Editing a minibinder against a biotin carboxyl carrier protein

The target was the biotin carboxyl carrier protein subunit of acetyl-CoA carboxylase.

Target sequence: MRFNIQFRGKEYKVEIREEEKEVKIKIGDKEFSFEREKRQSKGFSFEKRDFSKKEILAPISGIISEIFIKEGEVVEKGQKVLTLSAMKMENEIISEWRGMVKKIYVKKGDAVKKDDKLVLLE

Starting binder sequence: SDYMEEVIERLAEEPDIPDTAAGIAIRIALEFLRKGEDAIFTIEKDADPARNFAVAMRMYRLARERGFDADLDYDENGDLRVTVRKRQ

Structure prediction before any mutation:
Amino acid sequence: MRFNIQFRGKEYKVEIREEEKEVKIKIGDKEFSFEREKRQSKGFSFEKRDFSKKEILAPISGIISEIFIKEGEVVEKGQKVLTLSAMKMENEIISEWRGMVKKIYVKKGDAVKKDDKLVLLE
Amino acid sequence: SDYMEEVIERLAEEPDIPDTAAGIAIRIALEFLRKGEDAIFTIEKDADPARNFAVAMRMYRLARERGFDADLDYDENGDLRVTVRKRQ
């Protein structure tokens, strides 16, 4: 992943590479690395169950272009749930959690603004 | 004169933030905020625009989970931008 970051009027080119056991960071001509923490990268599917309701909100304004899920469906972490058209780009909205779709607040063709509710999971 | 080296030296001091690209970016944002500056990220275009958006969305969500204000938008060049600020 590459990005530019602004700090006190200066711009820095940053590259981050995720590897299995380490993360490498390049800034200008300098490269840094550090070991990934095992606690944060545990790979089992047995995350602690969370009984709170989780809402997928619009991260930007746009038009709902496609919805791939139905109420009552179980979605997985990382699953594409809908697409949002912004700046003539189709942006895939993913679920950050596993859960059952309790409610879908939008339909194809709806205009949404940042932070509008899209999907409720439980 | 290049504060970024100082920022990098402190990144390991935030163990509660994931060691992913989005997590590292947010650790950098935290150091900027500690110095009184907003963090503005412009994601470089690559051959996989969906990957860029997924990472930007994770940055946005992670910043908000940590109690910061954050914005995700496209800039005037069509590049993804994430801004992280202290909550007002």

All structures and outcomes described here were computed predictions, and no affinity was measured.

The first variant, D71E, left predicted affinity about the same. Asp71, on the binder's second strand, formed a salt bridge with target Lys114, and glutamate did likewise. The flexible lysine could apparently reach either acid. The starting binder remained the best design so far.

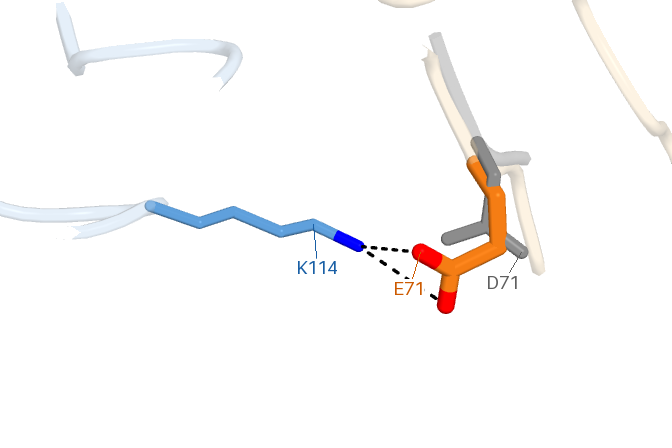
D71E is shown beside target Lys114, with the old side chain gray, the new one orange and the target residue blue. Only one of the repeated predictions is pictured each time, with dashes for its possible hydrogen bonds; the text counts only contacts that most of the models share.

E37W, in a binder loop, was predicted to impair binding severely. Glu37 had rested against target Phe7 and Arg8 and paired its charge with the arginine. With tryptophan, the binder could not be placed reliably. A large, neutral ring may have fitted this spot poorly, but there was no dependable structure to confirm that. The edit was dropped.

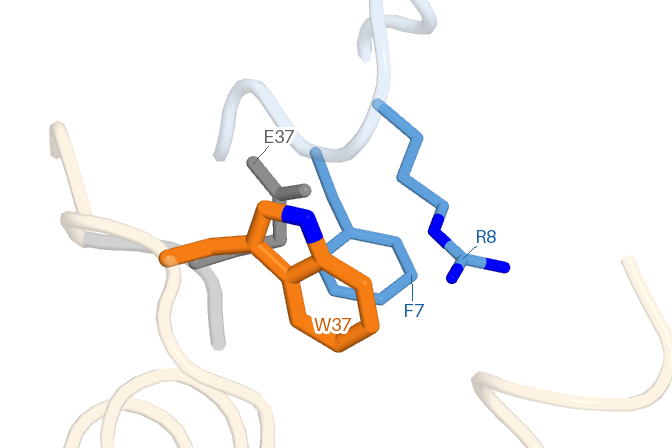
E37W is shown with target Phe7 and Arg8.

With L72R, on the second strand, predicted affinity was lower. Binder Leu72 had made a nonpolar contact with target Pro59, whereas the arginine variant had no trustworthy bound arrangement. A long, charged side chain plausibly suited this hydrophobic surface less well, and leucine stayed.

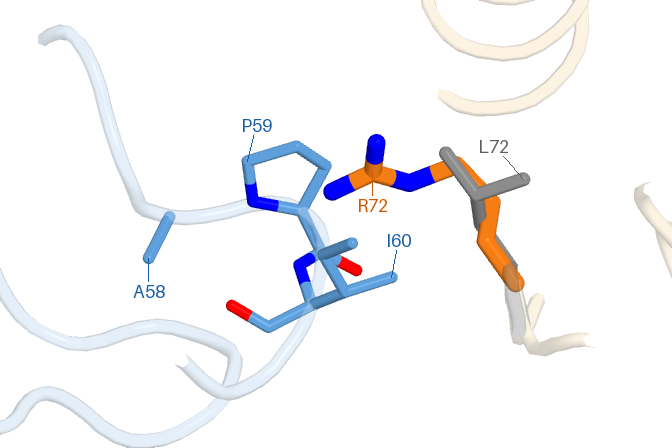
L72R, laid onto the earlier design's pose, is shown with target Ala58, Pro59 and Ile60.

F53M, in the third helix, made the design less likely to bind, by the model. The ring of binder Phe53 had spanned target Pro59, Ile60, Asn91, Glu92 and Ile93, but methionine reached only Asn91. Binder Met57 and Tyr60 also lost some packing. Although both side chains are hydrophobic, a slender chain probably could not fill the space of a broad ring. Phenylalanine was retained.

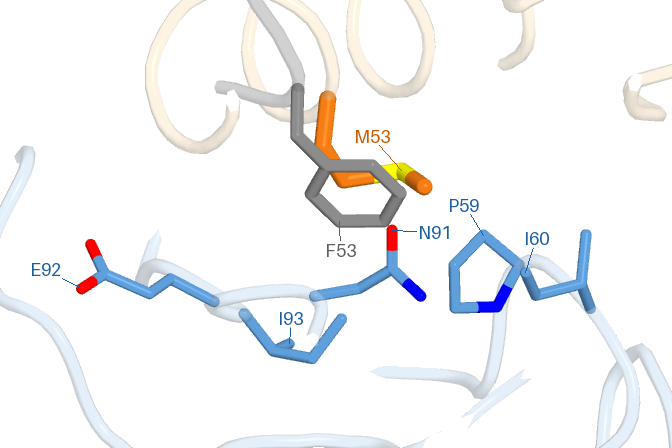
F53M is shown among target Pro59, Ile60, Asn91, Glu92 and Ile93.

The combination of D16E, A21K, I28S and E44Y gave much lower predicted affinity. In the binder's second helix, Ala21 had nestled against target Met1, Ile16 and Glu18, while Ile28 only grazed target Ile5. In the binder's loops, Asp16 had no consistent partner, but Glu44 shared a backbone hydrogen bond with target Arg2 and a salt bridge with target Lys13. The variant's placement was too uncertain to read. Crowding at position 21 and the missing charge at 44 were possible causes that could not be separated. None of the edits was kept.

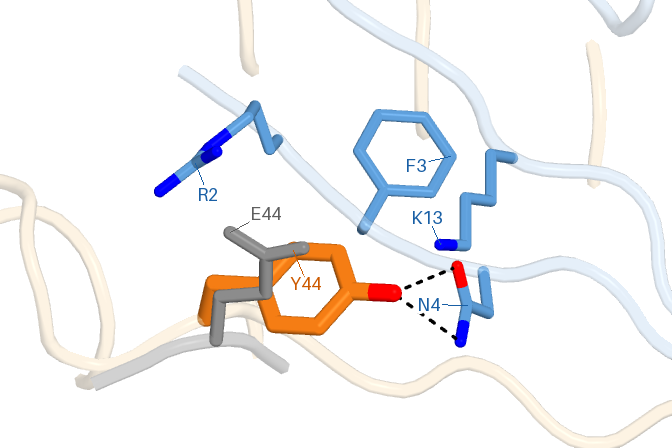
E44Y is shown with target Arg2, Phe3, Asn4 and Lys13.

D19T, in the loop between the first two helices, was predicted to improve binding. Binder Asp19 had touched target Arg36, and threonine instead touched the target's Glu37. Binder Ile8 and Ile17 also came against target Phe34, and binder Glu9 against target Phe32. The neutral, branched residue may have helped the loop and first helix settle onto these aromatic rings. This variant became the best design so far.

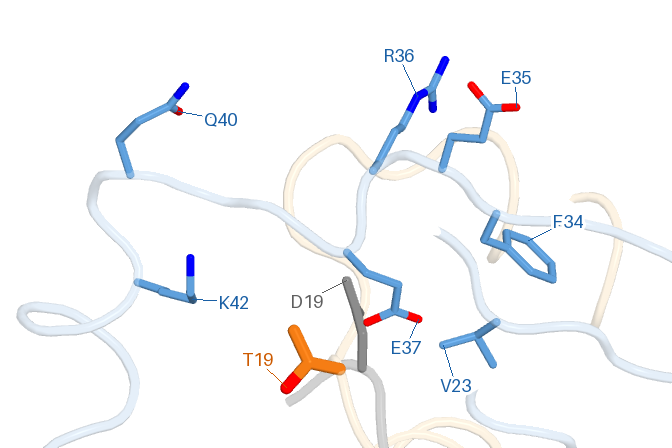
D19T is shown with target residues including Phe34, Arg36 and Glu37.

Together, F32S, K35R, E37P and T42L made little difference to predicted affinity. In the binder's second helix, Ser32 only brushed target Ile5 and Phe7, which phenylalanine had covered, while Arg35 preserved the lysine's contacts. Pro37 in the following loop gave up the salt bridge to target Arg8. On the first strand, binder Leu42 kept the backbone hydrogen bond with target Asn4, which requires no particular side chain. The Arg8 bridge seemed dispensable here, so its loss alone was unlikely to explain E37W. These edits were not carried forward.

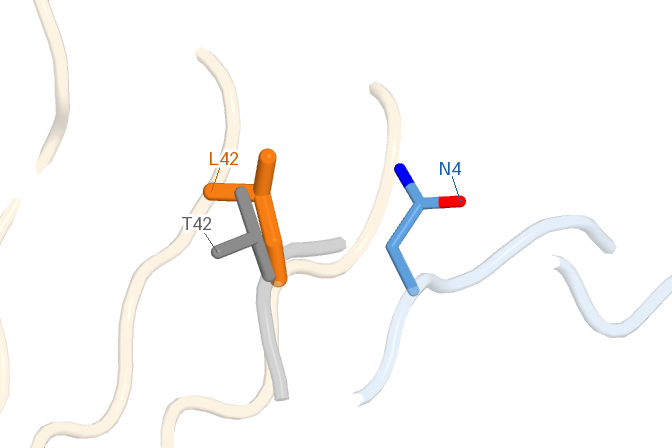
T42L is shown beside target Asn4.

E13N, in the first helix, was predicted to leave binding essentially unchanged. Neither glutamate nor asparagine had a lasting contact with the target, which probably explained the tolerance, although some packing shifted elsewhere. The binder kept Glu13.

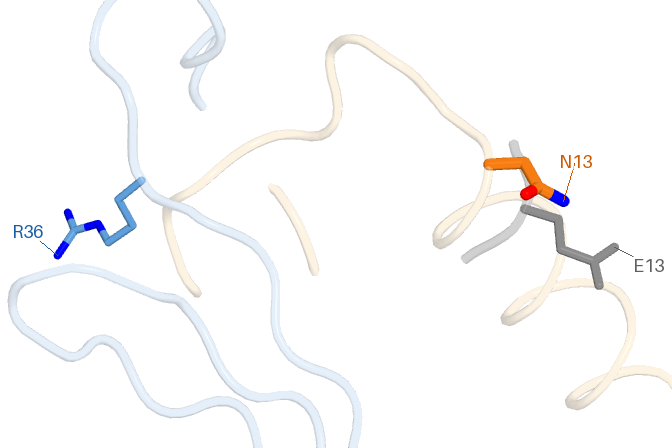
E13N is shown with target Arg36.

Predicted affinity was much higher with I17P, R58E, D71E and L72I. In the binder's loop, Pro17 lay against target Phe34, as isoleucine had. On the second strand, Ile72 met target Ile60, as leucine had in the best design so far, while Glu71 lost the salt bridge to target Lys114. In the third helix, Arg58 had paired with target Glu96, and Glu58 put a like charge there instead.

These local changes did not explain the gain. Elsewhere, binder Glu5, Leu11 and Tyr60 acquired packing against target Ile27, Phe34 and Leu57, respectively. Proline may have stiffened the loop in a useful shape, but no edit could be credited alone. All four joined D19T in the new best design so far.

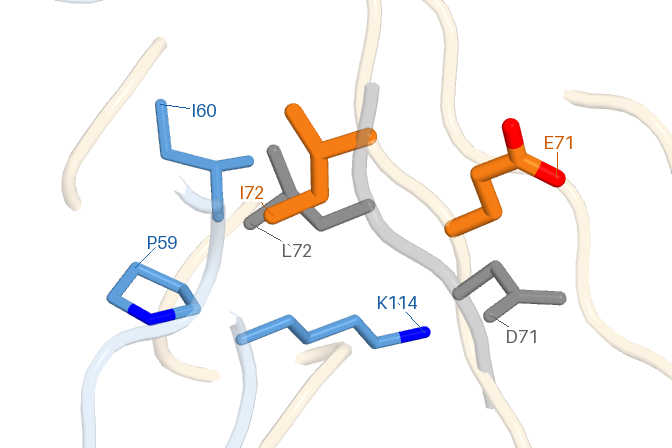
L72I and D71E are shown with target Pro59, Ile60 and Lys114.

M57I, in the third helix, made binding far less likely, by the model. Binder Met57 had reached target Pro59 and Ile93, whereas isoleucine reached only Pro59, and binder Phe53 lost its own contact with that proline. Isoleucine branches next to the backbone, which can be awkward in a closely packed helix. The edit was discarded.

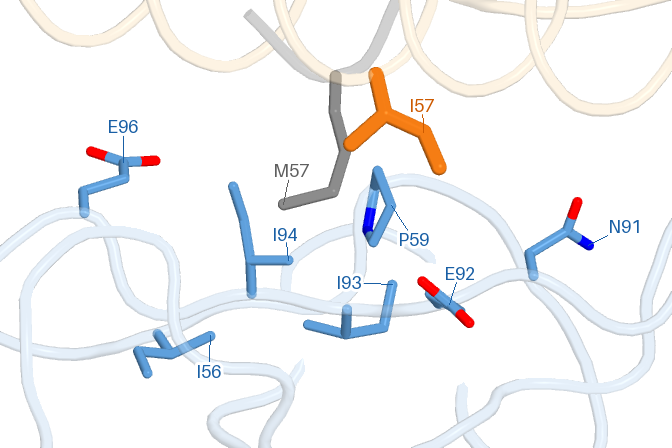
M57I is shown with target residues including Pro59, Ile93 and Ile94.

M57L, at the same position, left predicted affinity roughly level. Leucine also kept target Pro59 and lost target Ile93, and binder Phe53 again parted from Pro59. Those losses therefore could not by themselves explain the isoleucine result. Shape was a likelier reason, since leucine branches farther out and sits more comfortably in a helix. Methionine stayed in the design.

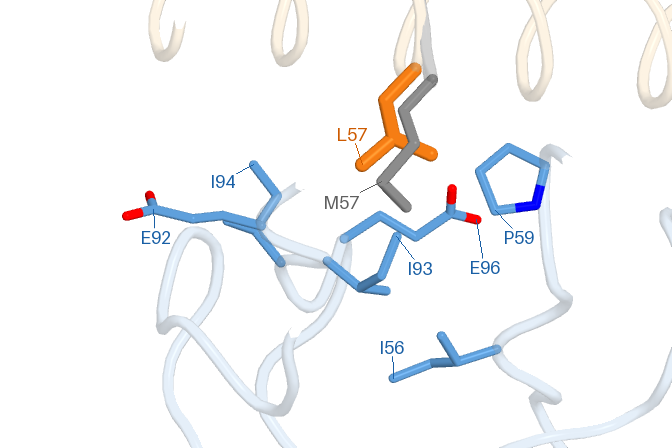
M57L is shown with target residues including Pro59, Ile93 and Ile94.

A70K, on the second strand, lowered predicted affinity sharply. The backbone of binder Ala70 hydrogen-bonded to target Lys114, and that bond survived the edit. Farther away, binder Tyr3, Glu5 and Glu9 lost packing against target Phe7, Ile27 and Phe32. Extra bulk or a positive charge near Lys114 may have disturbed the fit, though the local contact gave no explanation. Alanine was retained.

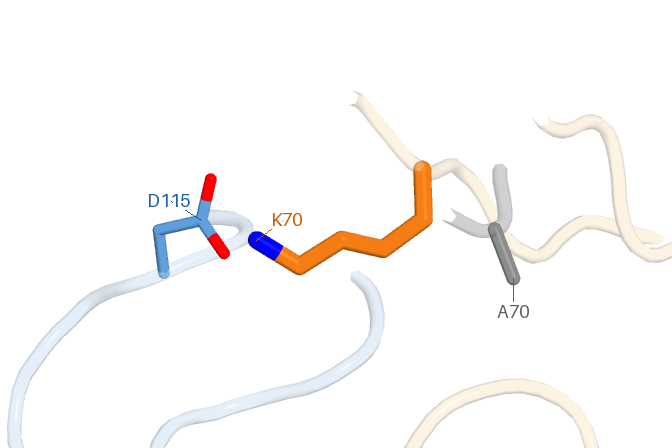
A70K is shown with target Asp115.

E58D was predicted to impair binding greatly. Binder Glu58 had sat near the like charge of target Glu96, while the shorter aspartate had no regular partner, and binder Arg64 lost contact with target Leu57. Withdrawing from a like charge should ordinarily help, so repulsion did not account for the result. Aspartate's poor fit to helices was one possible cause. Glu58 remained.

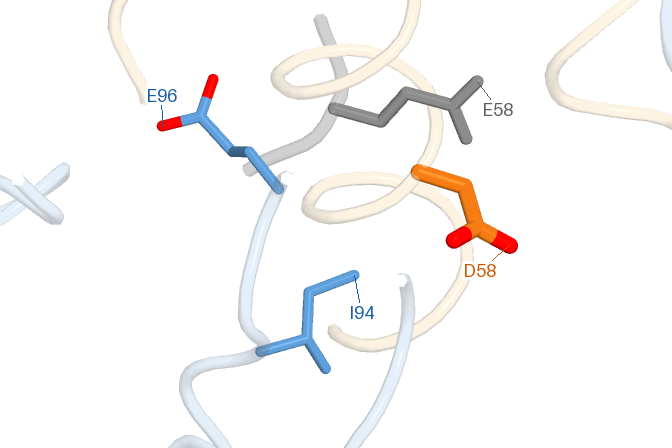
E58D is shown with target Ile94 and Glu96.

A variant carrying E5Y, T20I, A21K and Y74F was much less likely to bind, by the model. In the binder's first helix, Tyr5 added contact with target Phe32 but gave up the salt bridge to target Lys30. Binder loop position 20 stayed at the margin of the interface. Binder Lys21 touched target Met1 and Ile16 but lacked alanine's backbone hydrogen bond to target Glu18. On the second strand, binder Phe74 kept target Met87, lost Met89 and had no hydroxyl to bond with Asn91. The missing polar interactions may have added up, though no single cause was isolated. The set was dropped.

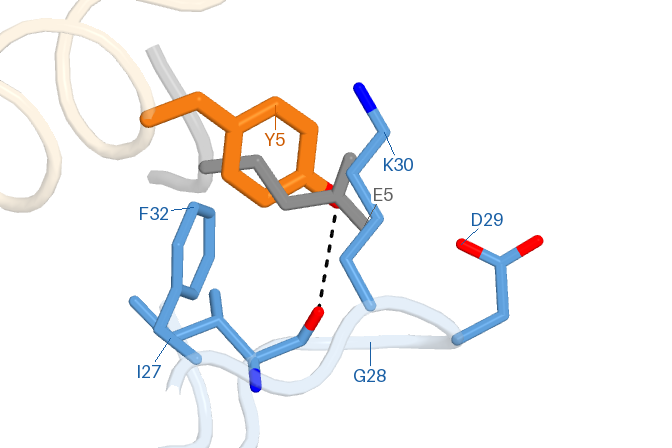
E5Y is shown with target residues including Ile27, Lys30 and Phe32.

Predicted affinity also fell steeply with I8Q, E9L, I24V and I43E. In the binder's first helix, Ile8 had lain across target Ile25, Ile27, Phe32 and Phe34; glutamine lost Ile25 and Phe34 while picking up Lys30. Binder Leu9 no longer reached target Phe32, and binder Val24 exchanged target Val23 for Phe34. On the first strand, binder Ile43 had packed against target Met1 and Phe3, whereas glutamate only skimmed Arg2 and Phe3. Putting polar groups on hydrophobic surfaces was a likely cost, but the edits were not tested apart. None was kept.

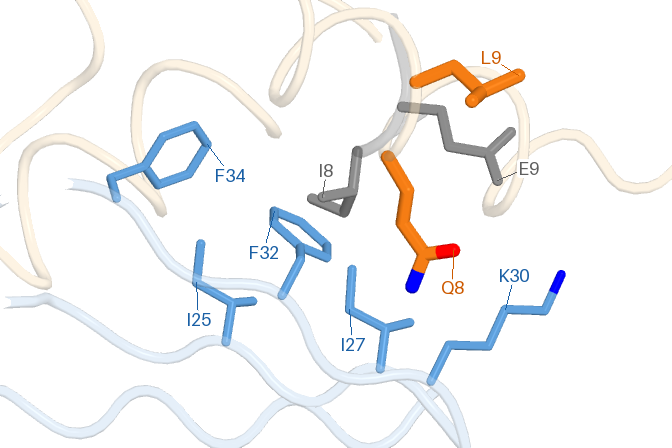
I8Q and E9L are shown with target Ile25, Ile27, Lys30, Phe32 and Phe34.

E58M gave far lower predicted affinity. Methionine lay against target Glu96 and removed the like-charge pairing, yet binder Tyr3, Glu5 and Ile8 lost contacts with target Phe7, Ile27 and Phe34. Methionine suits helices, so helix preference could not explain both this result and E58D. The contacts left the preference for glutamate unexplained, and Glu58 stayed.

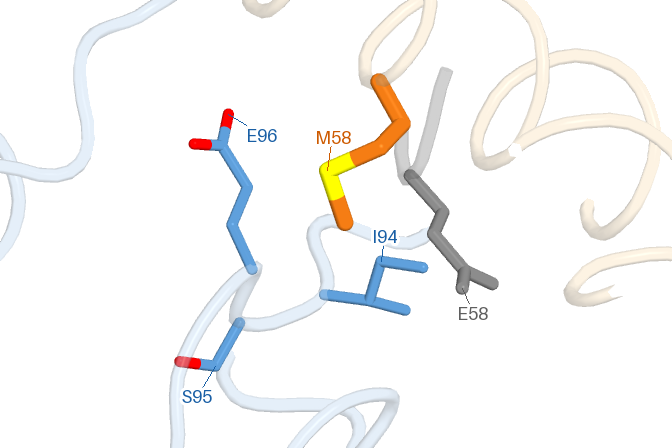
E58M is shown with target Ile94, Ser95 and Glu96.

Y3F, A25V, E37H and E44I were together predicted to impair binding badly. Binder Phe3 lost the tyrosine's contact with target Phe7, while binder Val25 still met the target's Phe3. Binder His37 kept target Phe7 but lost Arg8. Binder Glu44 had held target Arg2 through a backbone hydrogen bond and a salt bridge, and had hydrogen-bonded to target Asn4; isoleucine merely leaned on target Phe3. The whole binder shifted, perhaps because those polar interactions had helped align it, though any of the edits could have contributed. The variant was set aside.

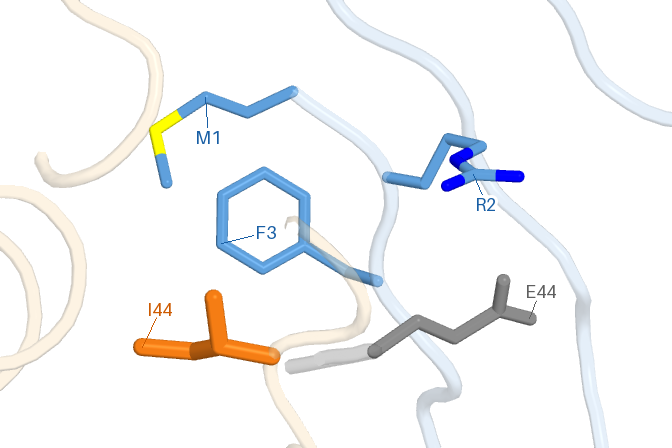
E44I is shown with target Met1, Arg2 and Phe3, with the old binder laid onto the new pose.

With P17I, predicted affinity was lower. This edit restored the original loop residue, which now failed to hold the contact that binder Pro17 made with target Phe34. Binder Met4 and Glu5 also lost some packing. The reversal suggested that proline had contributed to the earlier four-edit gain, perhaps by restricting the loop's shape. Proline was kept.

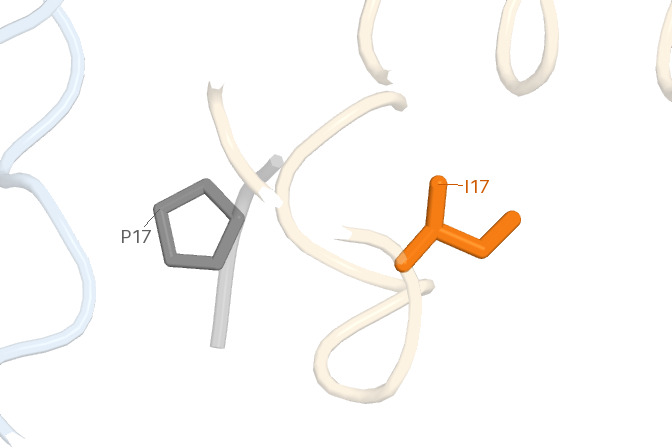
P17I is shown with the old binder laid onto the new pose and no target residue close enough to draw.

The best design overall carried I17P, D19T, R58E, D71E and L72I. Its predicted affinity was much higher than that of the starting binder, and its interface was modelled with confidence.

Final binder sequence: SDYMEEVIERLAEEPDPPTTAAGIAIRIALEFLRKGEDAIFTIEKDADPARNFAVAMEMYRLARERGFDAEIDYDENGDLRVTVRKRQ

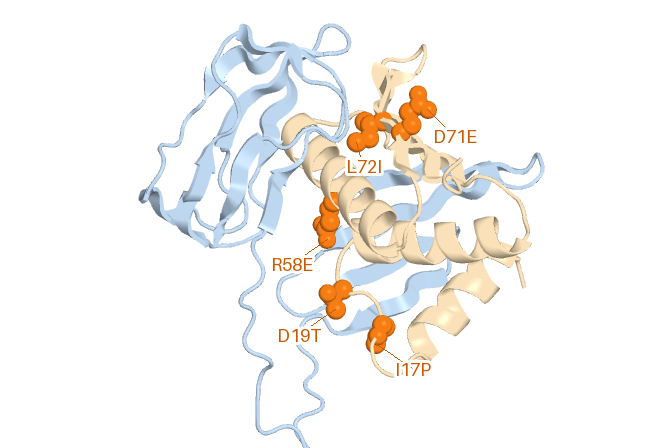
The whole final complex is shown with the target pale blue, the binder pale orange and the side chains that differ from the start as orange spheres.

For this target, the predictions favored hydrophobic cover over two surfaces. On one, binder Met4, Ile8, Leu11, Pro17 and Ile24 covered the face around target Ile25, Ile27, Phe32 and Phe34, with binder Phe41 and Ile43 against target Phe3. On the other, around target Pro59 and Ile60, the model preferred an aromatic ring at binder position 53, methionine or leucine at 57 and an aliphatic residue at 72. It also favored proline at 17, threonine at 19 and, for unclear reasons, glutamate over aspartate or methionine at 58.

Polar contacts framed this packing. The backbone of binder residues 40, 42 and 44 paired with the target's first strand. Binder Glu5, Glu44, Arg61, Arg64 and Asp69 met opposite charges, while binder Tyr60 and Tyr74 supplied hydrogen bonds.

The predictions disfavored tryptophan at binder position 37, methionine at 53, isoleucine at 57, lysine at 70 and arginine at 72. Less certainly, because the edits came in groups, they argued against lysine at 21, polar residues at 8 and 43, and giving up glutamate at 44.